The target is a Panacea domain-containing protein from Clostridioides.

Target sequence: MVNKSIFMDSRYSAKDVAIYVLWYCENKLNKAIDNLRLNKLLYLIQAKYLYLYNESIFLNLDERFEAWDYGPVMPKLWFEISKIFEFRIIKGFCPIDFNLFTKEEKEVIEEVLNITKNIDTWDLVKYLLDTYPVMWNYKIGDSSIPTQDIKFWVKENNGILIPKFLLEEKEVN

Starting binder: SKIEELKQKVADAMEEADPEKAIKKLRKYLRQLSKLAKSDKKAKVAFLEALAQAGLLSKEEAERRVAEIN

Backbone model:
């Protein structure tokens, strides 16, 4: 007997990763984020995981990024999140089971969120729009961003997702 | 006008019952509006408003960006 769930079920969906990110930002970083920022962070999480482990952190074949005018977007996820009108994450409670994730997956997610926590969303957008593969796929009119291209980009950058000038605090006048 | 037509099409696409059809329409219309926005200030405002209507950008951030254009 073939167990249908083995072939059809992933441990988690892209939505589960998104909920983790939303929960962490609100509860650990005290910074609620919007759908635009969420998608940029998920792209960076994917790039970091590809760099370290040579695997996609997104387990389903239809969970892929596209190059849109304000940077990379996972369209199915973006659309699902856009319909969450009053999504609330109760402080100290995450609506997903963290045991769905390996130690490695959790560490990559949280590292990216901490590295980026003080970077303005628009600076992330400007940076990502000017980087391969986002810039290339946008220019040629093909929205899809192959996972292999993200992996190539981060490897050519020696694992550096965020250039130093984005990590520097801006002087307050 | 073409700008207002595209903006309305984005709004209509957000009400599409089939998510895959909605995403396909939104990808198409947002890109068309973005192309117009490169050379037209009114189109740039409409593009930002369409992004807010599509739930990609918060209403507050869209208003802030529109103010920078004006």
């Amino acid at each position: 007997m073939v167990n249908k769930s083995i072939f059809m079920d992933s441990r988690y969906s892209a939505k589960d990763v998104a909920i983790y990110v939303l929960w962490y930002c609100e509860n650990k970083l005290n910074k609620a984020i919007d759908n635009l920022r969420l998608n940029k962070l998920l792209y960076l999480i994917q790039a970091k995981y590809l760099y370290l482990y040579n695997e996609s952190i997104f387990l389903n074949l239809d969970e892929r990024f596209e190059a849109w005018d304000y940077g990379p977007v996972m369209p199915k996820l973006w659309f699902e999140i856009s319909k969450i009108f009053e999504f609330r994450i109760i402080k100290g409670f995450c609506p997903i089971d963290f045991n769905l994730f390996t130690k490695e997956e959790k560490e990559v997610i949280e590292e990216v969120l901490n590295i980026t926590k003080n970077i303005d969303t628009w600076d992330l957008v400007k940076y990502l729009l000017d980087t391969y593969p986002v810039m290339w796929n946008y220019k040629i009119g093909d929205s899809s961003i192959p996972t292999q291209d993200i992996k190539f980009w981060v490897k050519e950058n020696n694992g550096i997702l965020i250039p130093k000038f984005l990590l520097e605090e801006k002087e307050v006048n | 006008s073409k700008i207002e037509e595209l903006k309305q099409k984005v709004a209509d696409a957000m009400e599409e019952a089939d998510p895959e059809k909605a995403i396909k329409k939104l990808r198409k219309y947002l890109r068309q509006l973005s192309k117009l926005a490169k050379s037209d200030k009114k189109a740039k405002v409409a593009f930002l408003e369409a992004l807010a209507q599509a739930g990609l950008l918060s209403k507050e951030e869209a208003e802030r960006r529109v103010a920078e254009i004006n």

All structures, and all effects of mutations on binding, are computed rather than measured.

## Variant 1

On helix 2 of the starting binder, the first parent, R27 forms a salt bridge with target E66 and rests on W68, while S34 hydrogen-bonds to target D69. What do R27→F and S34→R do?

Prediction: The pair is predicted to impair binding severely. No reliable bound arrangement emerges. Disrupting the polar contacts to two acidic residues may be responsible, though the mutations' effects cannot be separated.

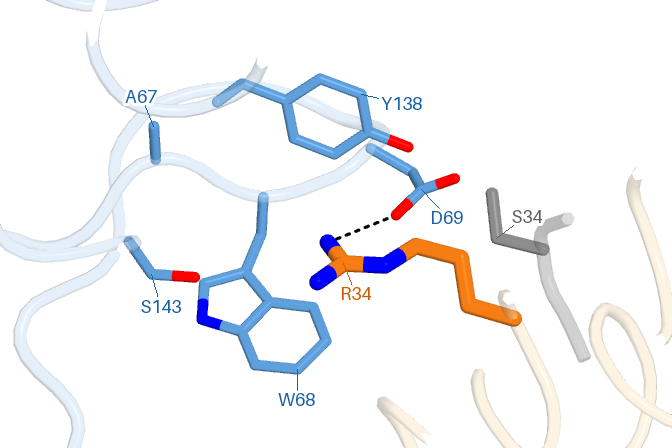
S34→R beside target A67, W68, D69, Y138 and S143, with the old side chain gray, the new orange and target residues blue. Only one of the repeated predictions is pictured each time, with dashes for its possible hydrogen bonds; only those that persist from model to model count as bonds in the text.

## Variant 2

On binder helix 2, P19 lies against target F79, and K35 has no lasting contact. How do P19→E and K35→Q fare?

Prediction: They are predicted to improve binding, and this becomes the parent. E19 keeps F79 and adds target K76, despite acidic E80 nearby, while Q35 hydrogen-bonds to target Y138. Either new contact could account for the gain.

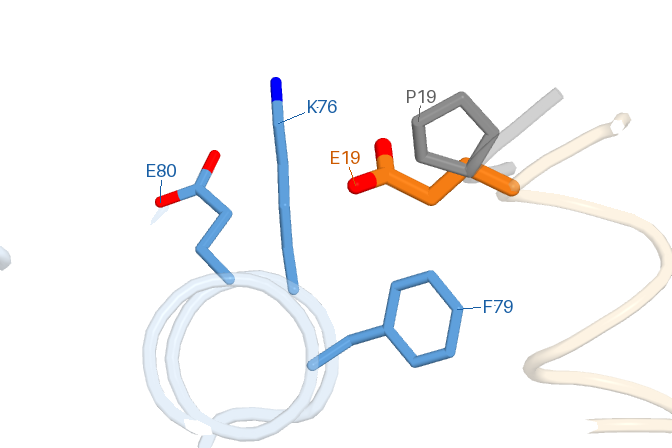
P19→E with target K76, F79 and E80.

## Variant 3

Binder R31, on helix 2, hydrogen-bonds to the backbone of target Y138. What follows from R31→L?

Prediction: Leucine is predicted to diminish binding sharply. It only grazes target D69, and both binder positions 31 and 35 lose their bonds to Y138. This spot probably needs a hydrogen-bonding side chain.

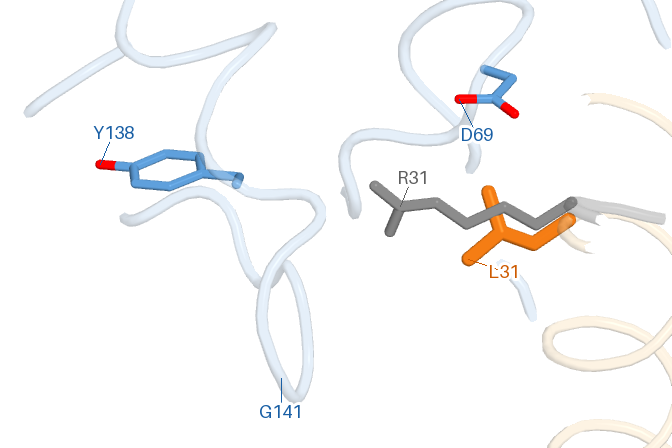
R31→L with target D69, Y138 and G141.

## Variant 4

The backbone of binder A54, on helix 3, hydrogen-bonds to target W78, and R65, on helix 4, leans on target W122. What happens with A54→R and R65→E?

Prediction: Together they are predicted to impair binding greatly, leaving no dependable model of the complex. Arginine may crowd the space around alanine, or the shorter glutamate may fail to cover W122.

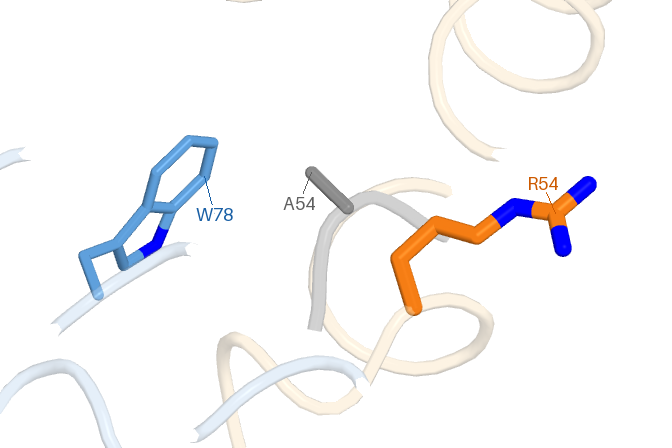
A54→R with target W78.

## Variant 5

Binder I23, on helix 2, nestles against target P75, K76 and F79. What does I23→F do?

Prediction: This mutation is predicted to diminish binding markedly. F23 touches the same residues, so the contacts do not explain the result. The larger, rigid ring may fit less comfortably.

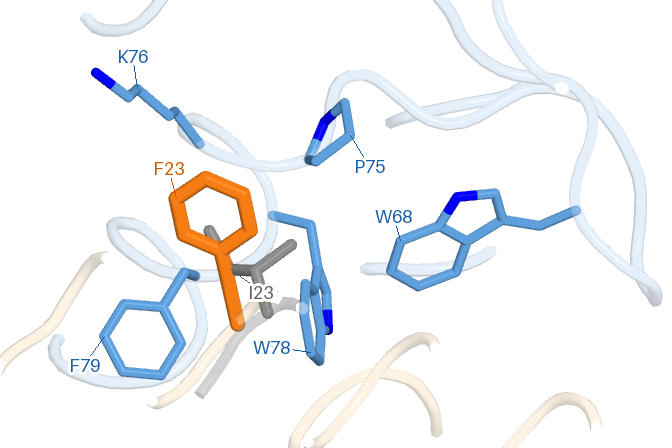
I23→F with target W68, P75, K76, W78 and F79.

## Variant 6

Binder R27 pairs with target E66 and rests on W68. A turn along helix 2, L30 brushes target W68 and D69. How do R27→M and L30→I compare?

Prediction: The variant is predicted to impair binding. M27 still lies on W68 and I30 meets target Y70, but the salt bridge is gone. The added nonpolar contact may not make up for the lost charge pair.

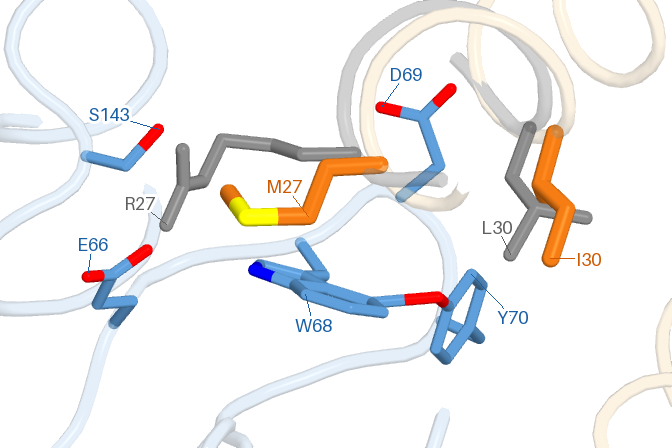
R27→M and L30→I with target E66, W68, D69, Y70 and S143.

## Variant 7

Binder L30 makes only glancing contact with target W68 and D69. What is the effect of L30→Y?

Prediction: Tyrosine is predicted to diminish binding severely. Y30 reaches target W78, but binder Q35 loses its bond to target Y138, and binder E61 comes near the similarly charged target D120. These distant changes suggest that the ring shifts the binder's position.

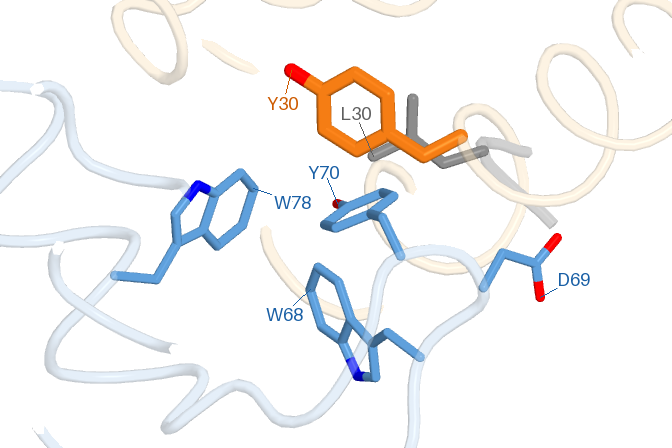
L30→Y with target W68, D69, Y70 and W78.

## Variant 8

In the parent, R31 still hydrogen-bonds to the backbone of target Y138. What does R31→H bring?

Prediction: Histidine is predicted to boost binding and is carried forward. H31 sits against target D69 and hydrogen-bonds to both D69 and Y138. Binder I23 also gains target W78, and binder R27 bonds to target S143. A compact polar ring seems to suit this spot better than arginine or leucine.

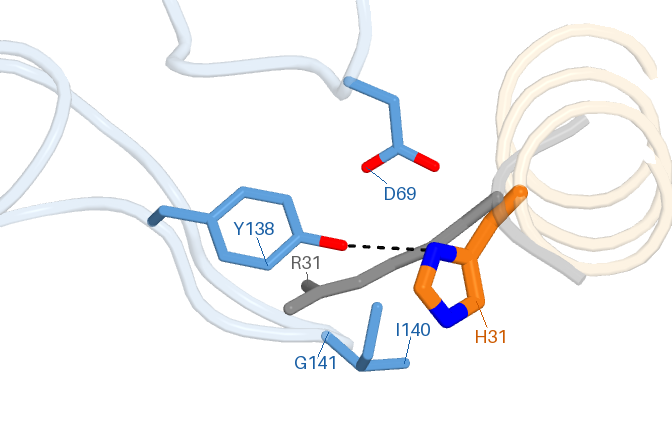
R31→H with target D69, Y138, I140 and G141.

## Variant 9

Binder L26, on helix 2, lies against target W78 and F79, while A52, on helix 3, has no regular target partner. How do L26→V and A52→H fare?

Prediction: The combination is predicted to improve binding and becomes the parent. V26 retains only W78, and H52 makes no lasting contact. Binder M14, on helix 1, now reaches target W78, and binder S58 meets target D34. The smaller valine may let the surfaces settle closer, although H52 could contribute indirectly.

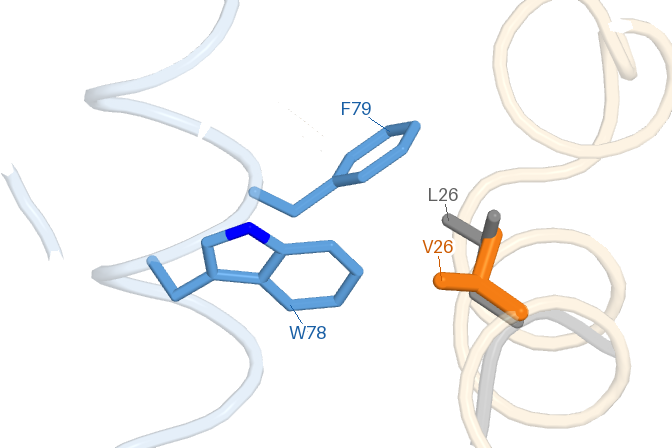
L26→V with target W78 and F79.

## Variant 10

Binder L51, on helix 3, touches target Y70 and W122. In the following loop, L56 touches target Y70 and W78 and forms backbone-to-backbone hydrogen bonds with N35 and L36. What do L51→F and L56→M do?

Prediction: They are predicted to leave binding about the same, so the parent stays. F51 trades W122 for target L36. M56 keeps the backbone bonds and lies among target N35, L36, W68, V73 and W78. Lost packing by binder L30 and S34 may offset the new contacts.

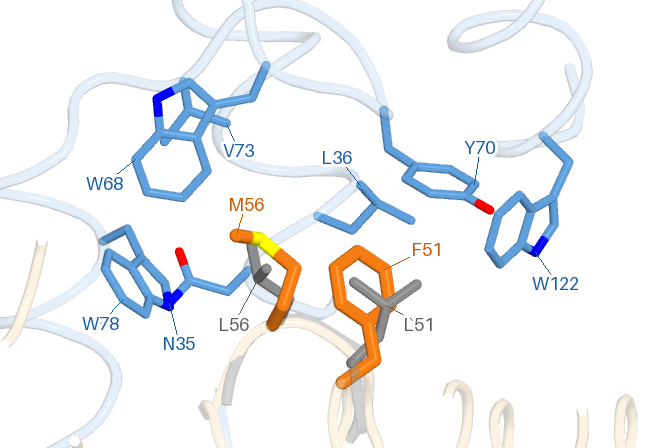
L56→M and L51→F with target N35, L36, W68, Y70, V73, W78 and W122.

## Variant 11

Binder H31 hydrogen-bonds to target D69, and the backbone of G55, in the binder's loop, bonds to target N35. What comes of H31→W and G55→V?

Prediction: These mutations are predicted to impair binding sharply. W31 merely skims target D69 and Y138, while V55 keeps its backbone bond and meets target S82. Several other contacts rearrange. The lost histidine bond or strain from replacing a flexible glycine could be the cause.

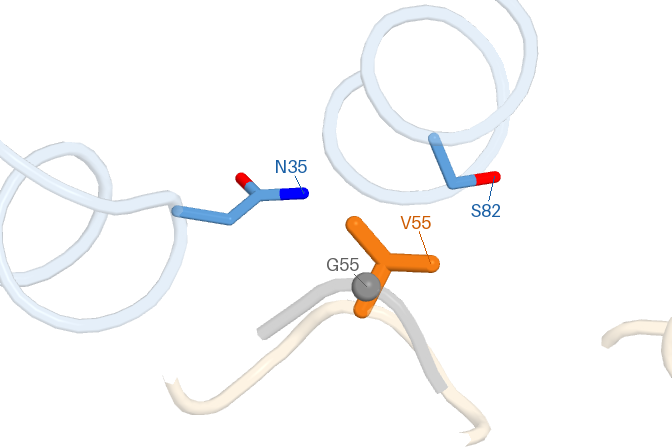
G55→V with target N35 and S82.

## Variant 12

Binder E19 rests on target F79, and binder G55 bonds through its backbone to target N35. What happens with E19→K and G55→L?

Prediction: The pair is predicted to diminish binding greatly. K19 keeps F79, whereas L55 loses the N35 bond and presses on target S82 and F85. Binder S58 also loses its packing against target D34. Both variants that replace G55 fare poorly, which suggests the loop needs glycine, though each carries a second mutation.

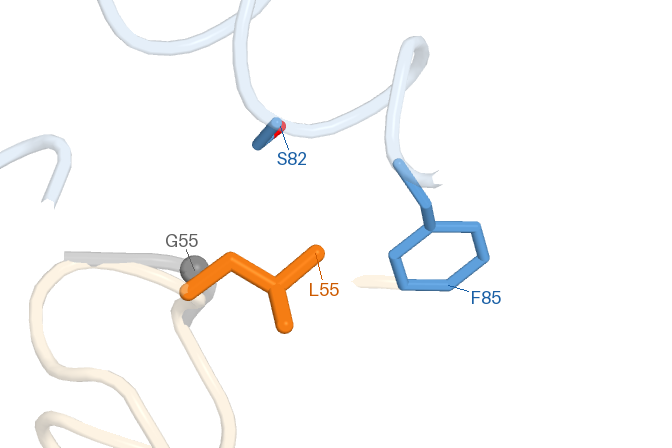
G55→L with target S82 and F85.

## Variant 13

Binder L48, on helix 3, lies on target W122. Binder L56 touches target Y70 and W78 while bonding to the N35 and L36 backbone. How do L48→Q and L56→Y fare?

Prediction: This variant is predicted to impair binding. Y56 keeps the backbone bonds, packs more widely and hydrogen-bonds to Y70. However, Q48 hardly reaches W122, and binder S58 loses its hold on target D34. Those losses may outweigh what tyrosine adds.

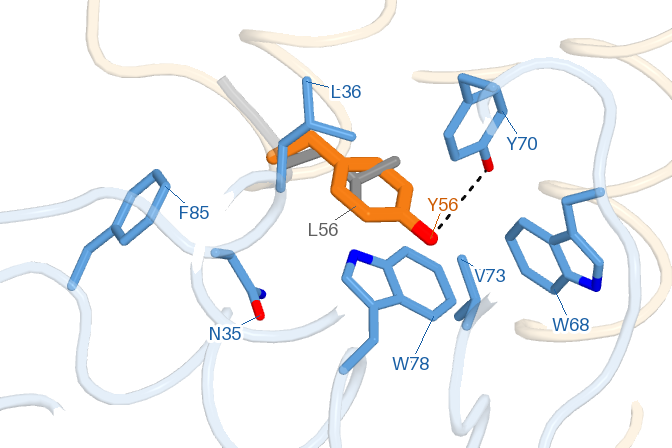
L56→Y with target N35, L36, W68, Y70, V73, W78 and F85.

## Variant 14

Binder E49, on helix 3, has no persistent contact with the target. What does E49→Q do?

Prediction: Binding is predicted to be essentially unchanged, and the parent is retained. Q49 also stays clear of the target, so the charge here probably matters little.

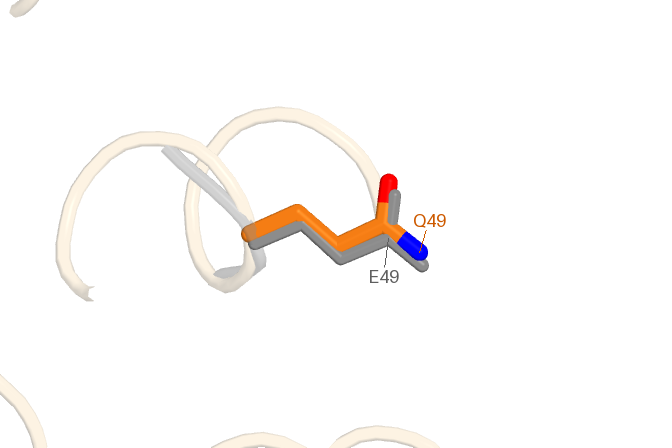
E49→Q, with no target residue near enough to draw.

## Variant 15

In the current parent, Q35 only brushes target Y138. What follows from Q35→V?

Prediction: Valine is predicted to preserve binding at about the same level and is not adopted. V35 has no lasting target contact. Glutamine's earlier hydrogen bond is already absent from this parent, so there is probably little to lose.

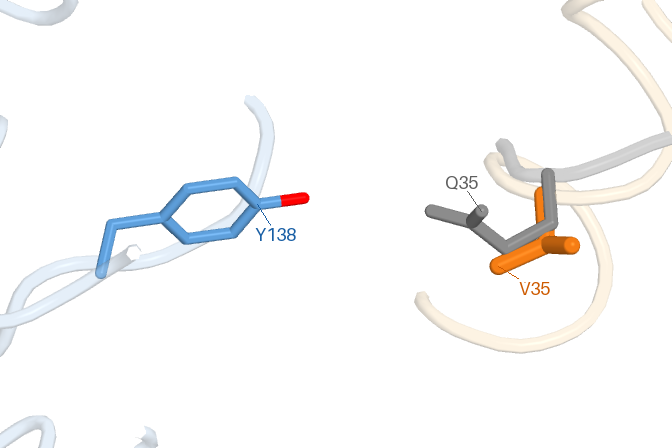
Q35→V with target Y138.

## Variant 16

Binder A54 bonds through its backbone to target W78, and binder R65 leans on target W122. What do A54→N and R65→W bring?

Prediction: Together they are predicted to diminish binding severely. W65 keeps W122, but N54 loses the W78 bond and just grazes target S82. Binder G55 and L56 both lose their bonds to target N35. A larger residue at 54 may displace the loop, though both variants at this position also change R65.

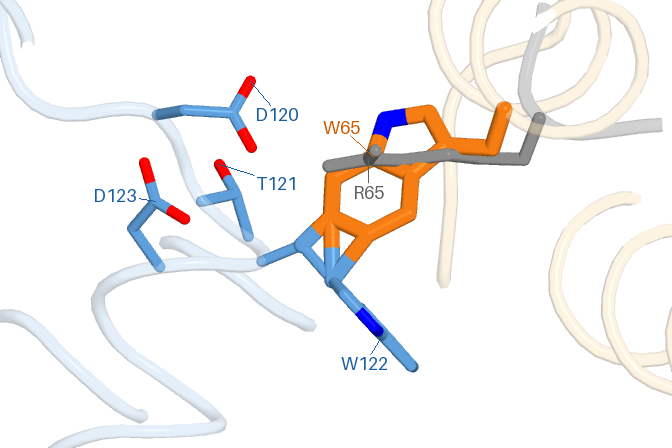
R65→W with target D120, T121, W122 and D123.

## Variant 17

Binder H31 sits against target D69 and hydrogen-bonds to it. What is the effect of H31→R?

Prediction: Restoring arginine is predicted to impair binding. R31 touches D69 without the hydrogen bond, and binder R27 loses its bond to target S143. As in variant 8, histidine appears better placed to bond with D69.

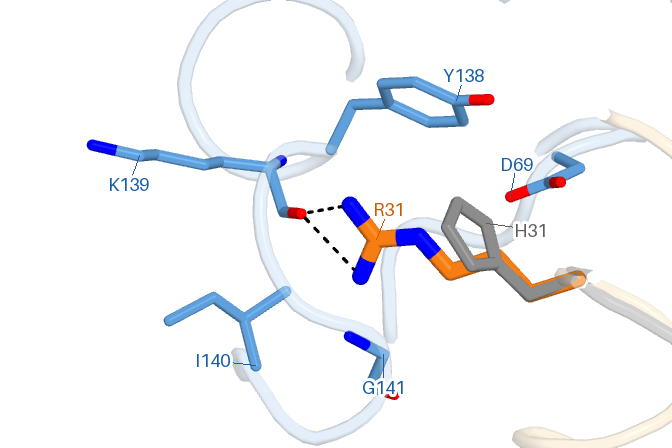
H31→R with target D69, Y138, K139, I140 and G141.

## What the target wants

The best design is variant 9, which carries P19→E, L26→V, R31→H, K35→Q and A52→H. Together these are predicted to improve binding greatly over the starting binder.

Final binder: SKIEELKQKVADAMEEADEEKAIKKVRKYLHQLSQLAKSDKKAKVAFLEALHQAGLLSKEEAERRVAEIN

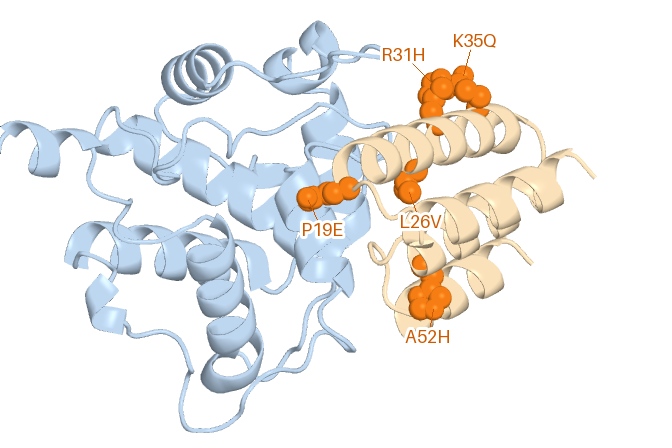
The final complex, with the target pale blue, the binder pale orange and side chains that differ from the start as orange spheres.

The predictions favor modestly sized nonpolar side chains against target W78 and F79, supplied by binder M14, A22, I23 and V26. Binder L30, F47, L48, L51, L57 and R65 cover target Y70 and W122. Beside these patches, the favored polar residues are R27 for target E66, and H31 and S34 for target D69.

They also favor keeping small A54 and G55, whose backbones, with those of L56 and S58, hydrogen-bond to target W78, N35, L36 and D34. This preference is less certain, since it rests on paired mutations.

The models disfavor phenylalanine at binder position 23, tyrosine at 30 and leucine at 31, and probably also bulk at 54 or 55 and loss of the charge at 27. Extra contacts from a larger side chain do not by themselves mean better predicted binding.